Mutating an antibody against a DUF1579 domain-containing protein

A lone tryptophan, lying on a strand, marks the site studied here on a DUF1579 domain-containing protein from Pseudomonadota. The site combines largely hydrophobic strand residues with loops bearing glycines, prolines and histidines. The binder is an antibody Fv. All structures and outcomes come from computer prediction, and none has been tested experimentally.

Target sequence: MSQPKFFPGSKARIAVGAALLALLPFSTQAQQPAASAFERLKGLAGEWIDSDGAFGMKDQVAVTYRVTGAGSAVVETLFAGTPHEMVTVYHRDGSDLVLTHYCAAGNQPRMRARAIEGNRVTFRFDGGSNLDAAKDGHMHDGWIEFISDSELRAQWNGWSKGKPSEHSPRFQLTRKRS

Starting design: VH: QVQLVQSGAEVKKPGASVKVSCKASGYNFNRYAIHWVRQAPGQGLEYMGWILPIFDIINYAQKFQGRVTMTRDTSISTVYMEVRRLRSDDTAVYYCATGDPELAVWGQGTLVTVSS VL: DIVMTQSPSSLSASVGDRVTITCRASQNVGDKLHWYQHEPGKAPKLLIYAASKLAGGVTSRFSGSGSGTDFTLTISTLQPEDFATYYCLQLLYNPLTFGGGTKVDIK

Predicted structure:
């Protein structure tokens, strides 16, 4: 213990502030982080390059983000202009963060933030339209990780016949400068 | 060079199944969807569906829903298309296609003959 | 499904002729339309993509035009190697759908 100036009074006032903040987390497990995570999603607006080649589009724009709904929704687009174009829309639902994925498979899985820990949002399956989760192939869960203003990582996991698919790609994306 | 190489010709009886392979090379297997198209004798091109290997997402034309199964093996950059409960009108040359622009690169075709 | 109607279903022409083939979509498909050349025993060959863009390695005798529902493939000066069947393909809506084809025969 070199020179930490731990004073109980200082820690107590910080702890009182932390205790008040701790009372806030009691309301829901995702309430405060969901608002912050959604603001970070809005900050993704623009074009994102497939920096590790996981989309097979190395050094090309693979994903775009756009804010809509007067700031209430973020739209993610993959494979724009192809028959496989897919859209994911993120929005808050009260204290929750939710998404709906509009899949080229013709179904619309929904996910809800299960955990928001530091820079990572982890989503769990929350039903959807035009799918029987026990039979149909669908995107089921995943995570997005905010590395910096210009770098993000993600993994999105598909299921089929009620089981996870064998391969779940990870993505490394960097913001296109412009 | 982007290439698609398909498995060889097949002769089958009605009621059997056939599984045609399509091996991709010369590009990242996750980059493009792989489409399946067939042509019966004296007929035009008929679209069957596609598979997107990166996410294992499949879209079947409605006519083939329930009888056709598409799968992939990413370790060998190969997709498979299986037709079950074969009928004589499933006799056709079956093609896989991929690329950018979409369906720019085609396999050589696989003749499947269904006869009693 | 989107119905793609090609006209004519067949035609006879001589080397040197200008050939025009049309394709009509049952719904607006924007510019998401390809043209293919197909000879029996060979794989189809992409000629035109995005309604009007020439595919790599394809001779400029081929051109495409149109958008929405009405599309045209033109062969400006027919050559011996151009006697084949031609197909349009729409790629906006799943399932993708081909036209019925246009057979171009020697006169």
């Amino acid at each position: 213990m070199s020179q930490p100036k731990f004073f109980p009074g200082s820690k107590a006032r910080i702890a009182v502030g932390a205790a008040l903040l701790a009372l806030l987390p009691f309301s829901t497990q995702a309430q405060q982080p969901a608002a912050s995570a959604f603001e970070r999603l809005k900050g993704l607006a623009g074009e994102w390059i497939d920096s590790d080649g996981a989309f097979g589009m190395k050094d090309q724009v693979a994903v775009t983000y756009r804010v809509t709904g007067a700031g209430s929704a973020v739209v993610e687009t993959l494979f724009a202009g192809t028959p496989h174009e897919m859209v994911t829309v993120y929005h808050r639902d009260g204290s929750d963060l939710v998404l709906t994925h509009y899949c080229a498979a013709g179904n619309q899985p929904r996910m809800r933030a299960r955990a928001i820990e530091g820079n990572r949002v982890t989503f769990r399956f929350d039903g959807g339209s035009n799918l029987d989760a026990a039979k149909d192939g669908h995107m089921h869960d995943g995570w997005i990780e905010f590395i910096s203003d210009s770098e993000l990582r993600a993994q999105w996991n598909g299921w089929s016949k009620g089981k996870p698919s064998e391969h779940s790609p990870r993505f490394q994306l960097t913001r296109k400068r412009s | 060079q982007v290439q698609l190489v398909q498995s060889g010709a097949e002769v089958k009886k009605p009621g059997a199944s056939v599984k045609v392979s399509c091996k991709a090379s010369g590009y990242n297997f996750n980059r493009y969807a792989i489409h399946w198209v067939r042509q019966a004798p004296g007929q035009g091109l008929e679209y069957m569906g596609w598979i997107l290997p990166i996410f294992d997402i499949i879209n079947y034309a409605q006519k083939f829903q329930g009888r056709v199964t598409m799968t992939r093996d990413t370790s060998i950059s190969t997709v498979y298309m299986e037709v079950r409960r074969l009928r004589s009108d499933d006799t056709a040359v079956y093609y896989c296609a991929t690329g950018d622009p979409e369906l720019a690169v085609w396999g050589q075709g696989t003749l499947v003959t269904v006869s009693s | 499904d989107i119905v793609m109607t090609q006209s004519p279903s067949s035609l006879s022409a001589s080397v040197g002729d200008r050939v025009t083939i049309t394709c009509r979509a049952s719904q607006n498909v924007g510019d998401k339309l390809h043209w293919y050349q197909h000879e029996p025993g060979k794989a189809p060959k992409l000629l035109i993509y995005a309604a009007s863009k020439l595919a790599g390695g394809v001779t400029s005798r081929f051109s495409g035009s149109g958008s929405g529902t009405d599309f045209t493939l033109t062969i400006s000066t027919l050559q011996p190697e151009d006697f084949a069947t031609y197909y349009c393909l729409q790629l906006l809506y799943n399932p993708l759908t081909f036209g019925g084809g246009t057979k171009v025969d020697i006169k």

The prefixes H: and L: mark the antibody's heavy and light chains, numbered sequentially rather than by an antibody scheme. Unprefixed residues belong to the target. Each mutant is made from and compared with the current lead, initially the starting design.

1. What do H:D100P, L:K32R and L:L92K do together? Predicted binding stays about the same, so none is kept. In CDR-L1, L:Arg32 rests against Gly81, which the lysine only grazes. Neither H:100 in CDR-H3 nor L:92 in CDR-L3 holds a steady target contact before or after.

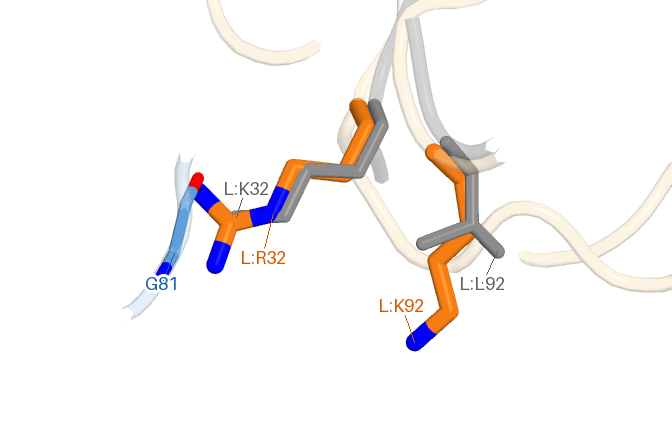
L:K32R and L:L92K are shown with Gly81, with old side chains gray, new ones orange and target residues blue. Each close-up shows one of several predicted models, with close polar atoms joined by dashes; the text goes by what most predictions agree on, which may be fewer bonds.

2. How does a mutant with H:H35N, H:F55L and L:L91V fare? It is predicted to weaken binding and is dropped. H:Phe55 in CDR-H2 nestles among the target's Phe55, Leu78, Phe79, Met86, Pro169 and Phe171, whereas leucine reaches just Met139 and Phe171. The other mutated positions make little or no contact, so a poorly filled hydrophobic pocket is the likeliest cause.

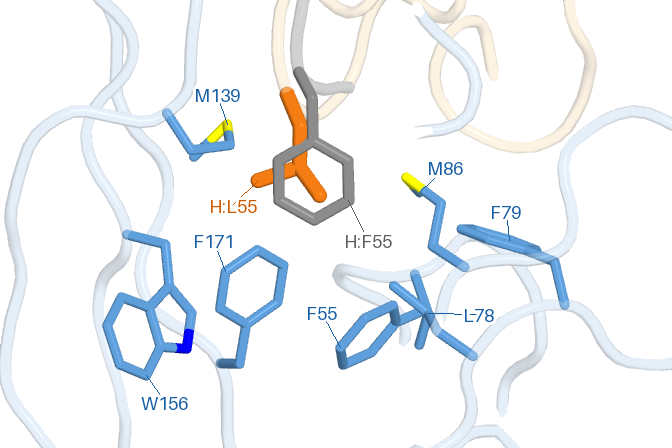
H:F55L is shown with target residues including Phe55, Leu78, Phe79 and Phe171.

3. What follows from pairing H:F55S with L:L91N? The pair is predicted to weaken binding sharply and is discarded. No reliable pose emerges, so new contacts cannot be read. A small polar serine probably cannot replace the ring among hydrophobic side chains, though L:Leu91, which skims Pro83, changes too.

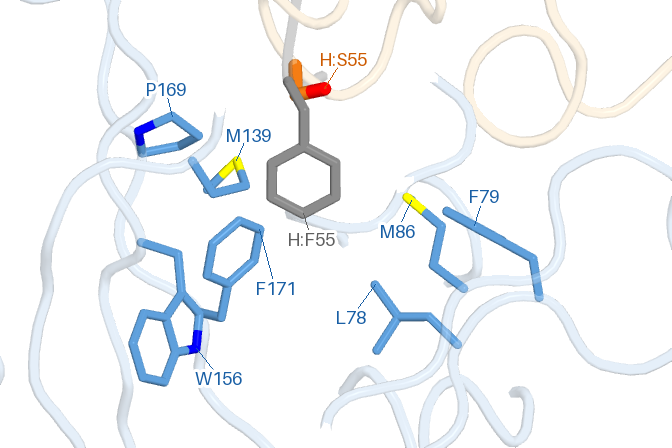
H:F55S is shown with target residues including Leu78, Phe79, Met86 and Phe171.

4. What is the effect of H:N30S, H:A33T and H:L52E? Predicted binding is much weaker, and the current lead stands. H:Leu52 in CDR-H2 lies against Phe79 and His84, but glutamate keeps only His84, perhaps because a charge suits the phenyl ring poorly. In CDR-H1, H:Thr33 adds a hydrogen bond to His84, while H:Ser30 loses a light touch on Ala54 and Phe55. H:Asn59 also loses its bond to the Ala104 backbone.

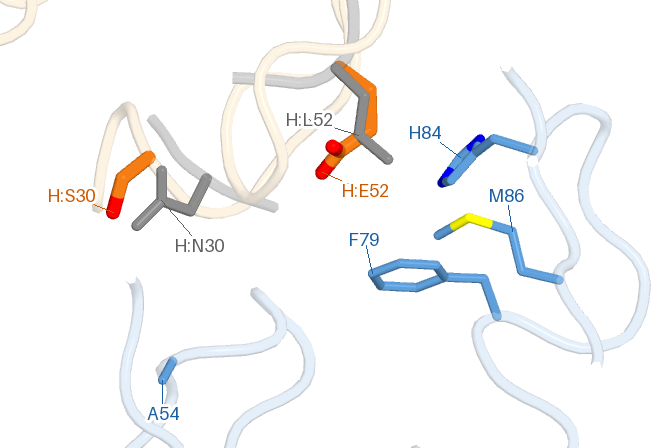
H:L52E and H:N30S are shown with Ala54, Phe79, His84 and Met86.

5. How do H:P53L and L:G30D affect the design? They are predicted to strengthen binding, and both enter the current lead. H:Leu53 brushes His167, where proline had no steady contact, and neighboring H:Ile54 gains packing on Ala54. Position L:30 stays clear of the target. Removing proline's backbone constraint may let CDR-H2 settle better, but the mutations are not tested separately.

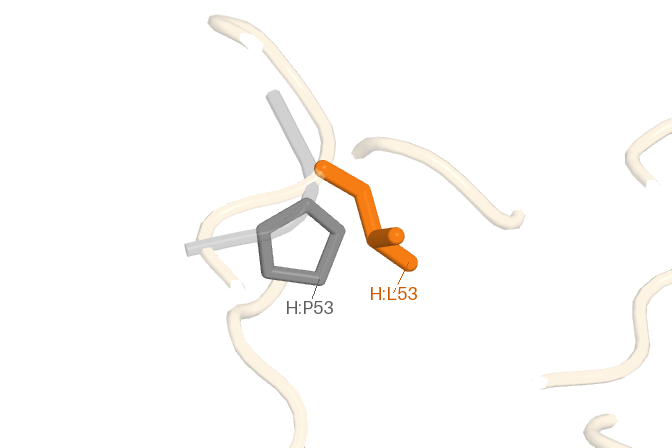
H:P53L is shown, with no target residue near enough to draw.

6. What does L:K32R do alone? It leaves predicted binding essentially unchanged and is not adopted. Arginine packs against Gly81, as the lysine now does, and adds a hydrogen bond to its backbone. Meanwhile H:Glu102 loses its bond to His84, which may offset the gain.

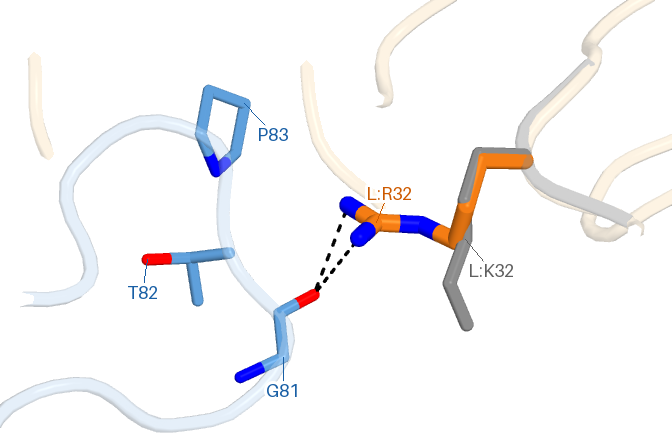
L:K32R is shown with Gly81, Thr82 and Pro83, the old binder overlaid on the new pose.

7. What happens with H:L52I and H:I58T? Predicted binding hardly moves, and neither is retained. H:Ile52 preserves the packing on Phe79 and His84, suggesting that another branched hydrocarbon can serve here. Position H:58 only skims Ala105 either way. Elsewhere, L:Leu91 gains packing on Pro83, while framework H:Arg72 lets go of His167 and H:Glu102 loses its His84 bond.

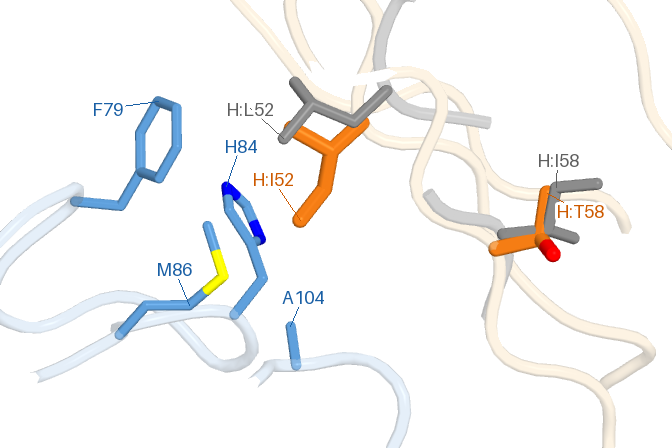
H:L52I and H:I58T are shown with Phe79, His84, Met86 and Ala104.

8. Where do H:W50T, H:E102L and L:L91Y leave the design? Binding is predicted to be about level, so the current lead remains. Threonine gives up H:Trp50's packing on His84 and Ala104, and L:Tyr91 makes no steady contact. H:Leu102 trades a hydrogen bond to His84 for packing on Pro83 and His84. The pose shifts, and new CDR-H1 contacts with Phe79 and His84 may compensate for those lost by H:50 and H:Leu52.

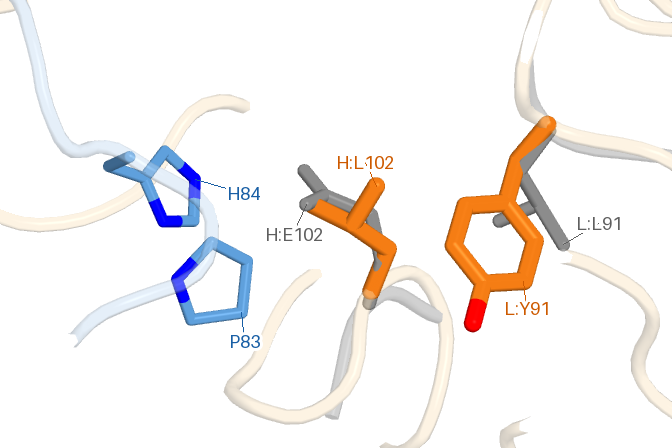
H:E102L and L:L91Y are shown with Pro83 and His84, the old binder overlaid on the new pose.

9. What comes of H:Y32N, H:L52P and H:I54V? The trio is predicted to weaken binding greatly and is set aside. The antibody takes a different pose, in which H:Pro52 merely grazes Phe55 and His84. H:Val54 packs on Phe171, losing isoleucine's contacts with Ala54, Phe55 and Pro169 and its backbone bond to His167. Position H:32 has no steady contact either way. Proline may distort CDR-H2, though its effect is not isolated.

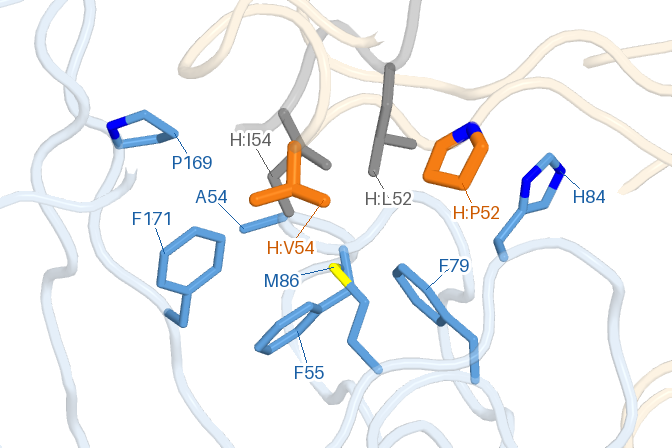
H:I54V and H:L52P are shown with target residues including Ala54, Phe55, Phe79 and His84.

10. What does L:L92K do by itself? It is predicted to strengthen binding and joins the current lead. Neither leucine nor lysine steadily touches the target, and H:Arg72 loses a hydrogen bond to His167, so contacts do not explain the gain. The same mutation brought no net benefit in mutant 1, with other partners and an earlier background.

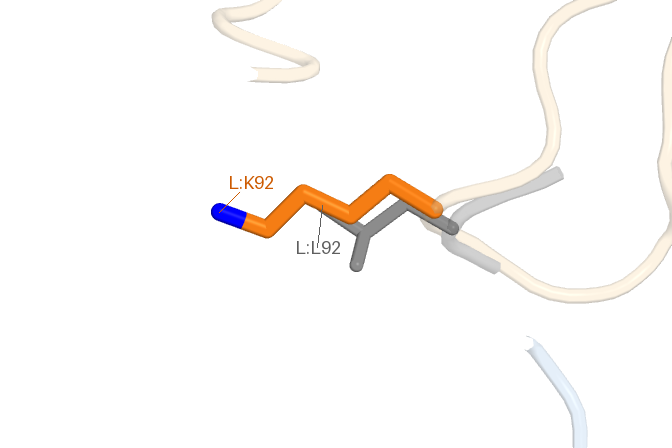
L:L92K is shown, with no target residue within drawing range.

11. How do H:N30D and H:I54V compare with the current lead? They make little difference to predicted binding and are left out. H:Asp30 hydrogen-bonds to His167 as asparagine does. The shorter H:Val54 loses Ala54 and Phe55 but keeps Pro169, Phe171 and the backbone bond to His167. Valine alone therefore seems unlikely to explain mutant 9.

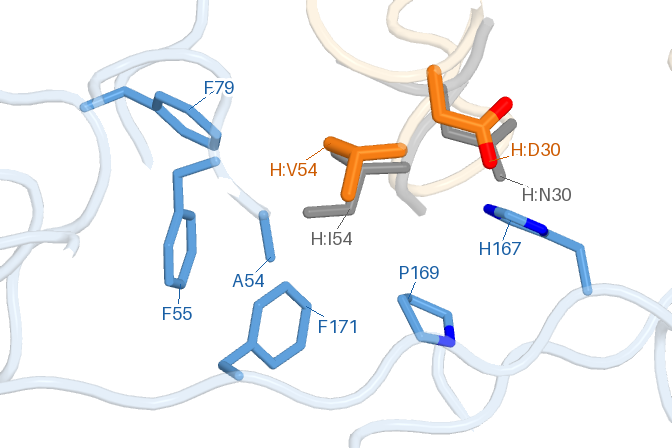
H:I54V and H:N30D are shown with target residues including Phe55, His167, Pro169 and Phe171.

12. What results from H:W50L, H:L52I and L:K32A? Predicted binding falls steeply, and all three are dropped. H:Leu50 loses tryptophan's contacts with His84 and Ala104, and L:Ala32 no longer reaches Gly81. The pose shifts, with H:Ile52 meeting Ala104 and Ala105 instead of Phe79 and His84. Mutant 7 tolerates H:L52I and mutant 8 tolerates losing the tryptophan, so the combined losses may be what matters.

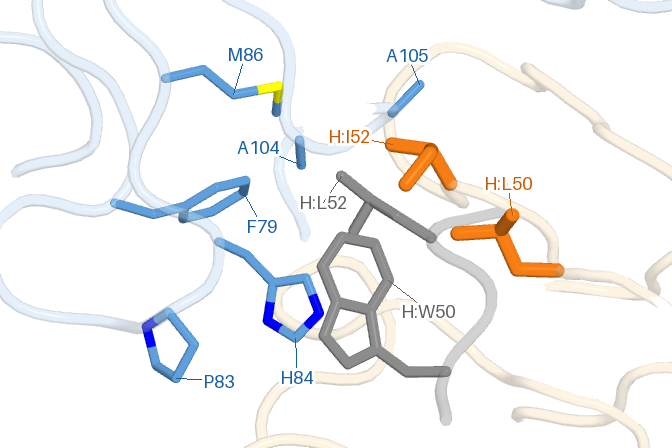
H:L52I and H:W50L are shown with target residues including Phe79, His84, Ala104 and Ala105.

13. What do H:I57V and H:I58K bring? The prediction is for similar binding, so neither is carried forward. The smaller H:Val57 loses Met86 but still covers Cys103, Ala104 and Ala105, while H:58 remains peripheral. H:Arg72 gains a salt bridge with Glu166, possibly balancing lost hydrogen bonds from H:Ile54 to His167 and H:Asp56 to Ser165.

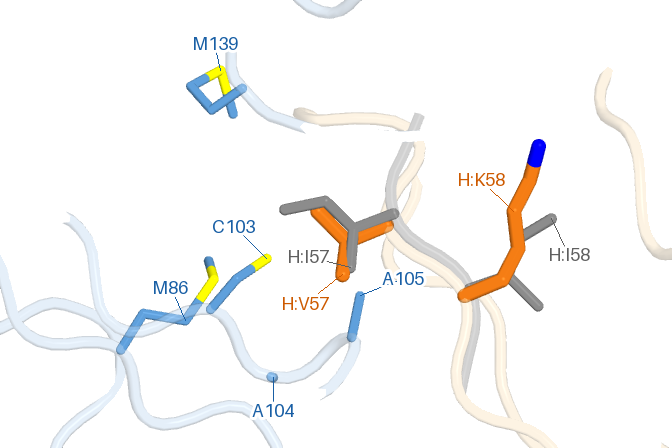
H:I57V and H:I58K are shown with Met86, Cys103, Ala104, Ala105 and Met139.

14. How does the design respond to H:N28S, H:N30T and H:D56Q? This mutant is predicted to strengthen binding and becomes the current lead. H:Thr30 exchanges a hydrogen bond to His167 for packing on Pro169. H:Gln56 only brushes Ser165, to which aspartate was bonded, and H:28 has no steady contact either way. H:Arg31 gains packing on Gly53 and a backbone-to-backbone bond with Gly56, while H:Ile54's backbone bond moves to Ser168. A closer fit to the glycine-rich loop may explain the gain, but no single mutation can be credited.

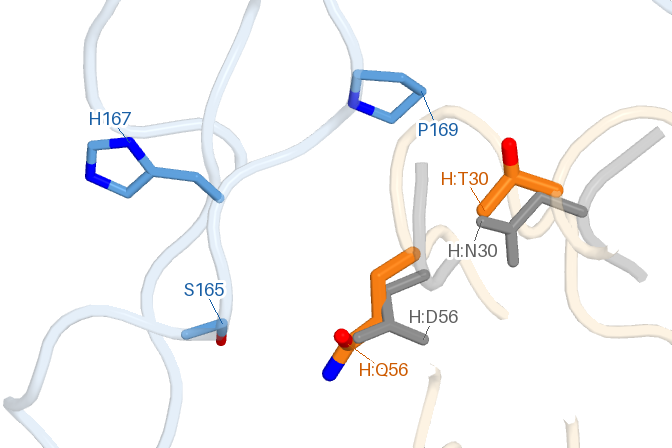
H:D56Q and H:N30T are shown with Ser165, His167 and Pro169.

15. What is the outcome of H:R31Q, H:F55T and H:I57L? They are predicted to weaken binding severely and are not kept. H:Thr55 holds none of the ring's contacts with Phe55, Leu78, Phe79, Met139, Trp156 and Phe171. H:Gln31 packs on Gly56 but lacks arginine's hydrogen bonds to Gly53 and Gly56. H:Leu57 keeps Met86 and Cys103 while losing Ala104, Ala105 and Met139. The vacated pocket probably contributes, consistent with mutants 2 and 3.

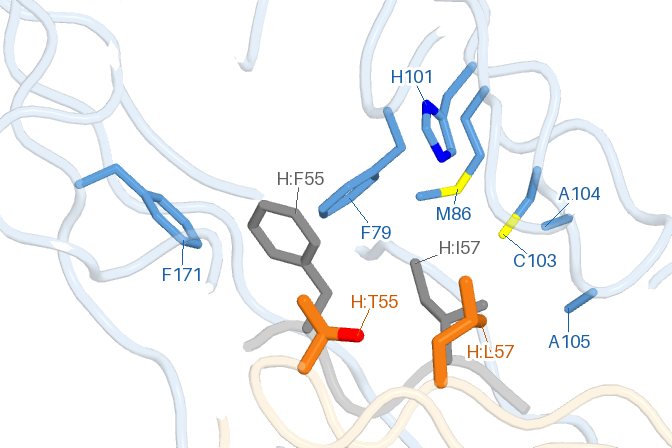
H:I57L and H:F55T are shown with target residues including Phe79, Met86, Cys103 and Phe171.

16. What does L:N94Y do? It is predicted to weaken binding substantially, and the current lead stays. L:Asn94 in CDR-L3 hydrogen-bonds to the Pro83 backbone, whereas tyrosine packs on Pro83 and bonds to His84. H:Thr30 and H:Arg31 lose packing on Pro169 and Gly53, and the backbone bond to Gly56 goes, suggesting that the bulky ring nudges the antibody out of register.

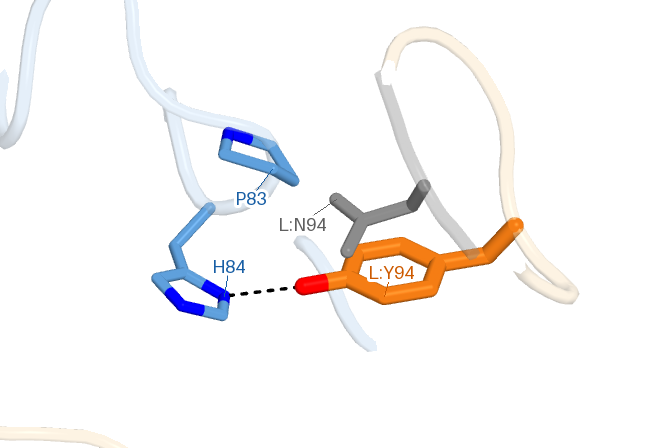
L:N94Y is shown with Pro83 and His84.

The best design overall is mutant 14, carrying H:N28S, H:N30T, H:P53L, H:D56Q, L:G30D and L:L92K. It is predicted to bind far more strongly than the starting design, with a confidently modelled interface.

Final design: VH: QVQLVQSGAEVKKPGASVKVSCKASGYSFTRYAIHWVRQAPGQGLEYMGWILLIFQIINYAQKFQGRVTMTRDTSISTVYMEVRRLRSDDTAVYYCATGDPELAVWGQGTLVTVSS VL: DIVMTQSPSSLSASVGDRVTITCRASQNVDDKLHWYQHEPGKAPKLLIYAASKLAGGVTSRFSGSGSGTDFTLTISTLQPEDFATYYCLQLKYNPLTFGGGTKVDIK

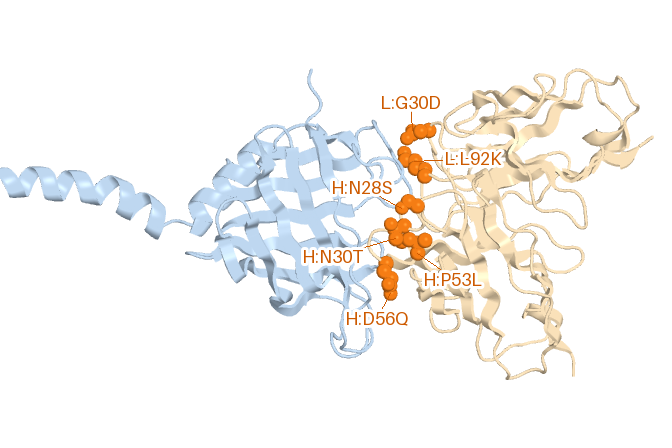
The whole final complex shows the target in pale blue, the binder in pale orange and side chains that differ from the start as orange spheres.

The predictions favor a hydrophobic CDR-H2 at the heart of this interface. Phenylalanine at H:55 fills the pocket lined by Phe55, Leu78, Phe79, Met139, Trp156 and Phe171, and every mutant with a smaller residue there fares worse, though each carries other mutations. Branched hydrocarbons suit its neighbors: leucine or isoleucine at H:52, and isoleucine or valine at H:54 and H:57. H:Trp50 covers His84 and Ala104, but can be replaced in at least one setting.

Around this core, the predictions favor polar contacts with the target's backbone: H:Arg31 to Gly53 and Gly56, H:Asn59 to Ala104, and the compact L:Asn94 to Pro83. The favored design also has threonine at H:30, leucine at H:53 and lysine at L:92, although their roles are less clear. The predictions argue against shrinking H:55, putting glutamate or proline at H:52, stripping several contacts around Gly81 and His84 at once, and placing a bulky tyrosine at L:94.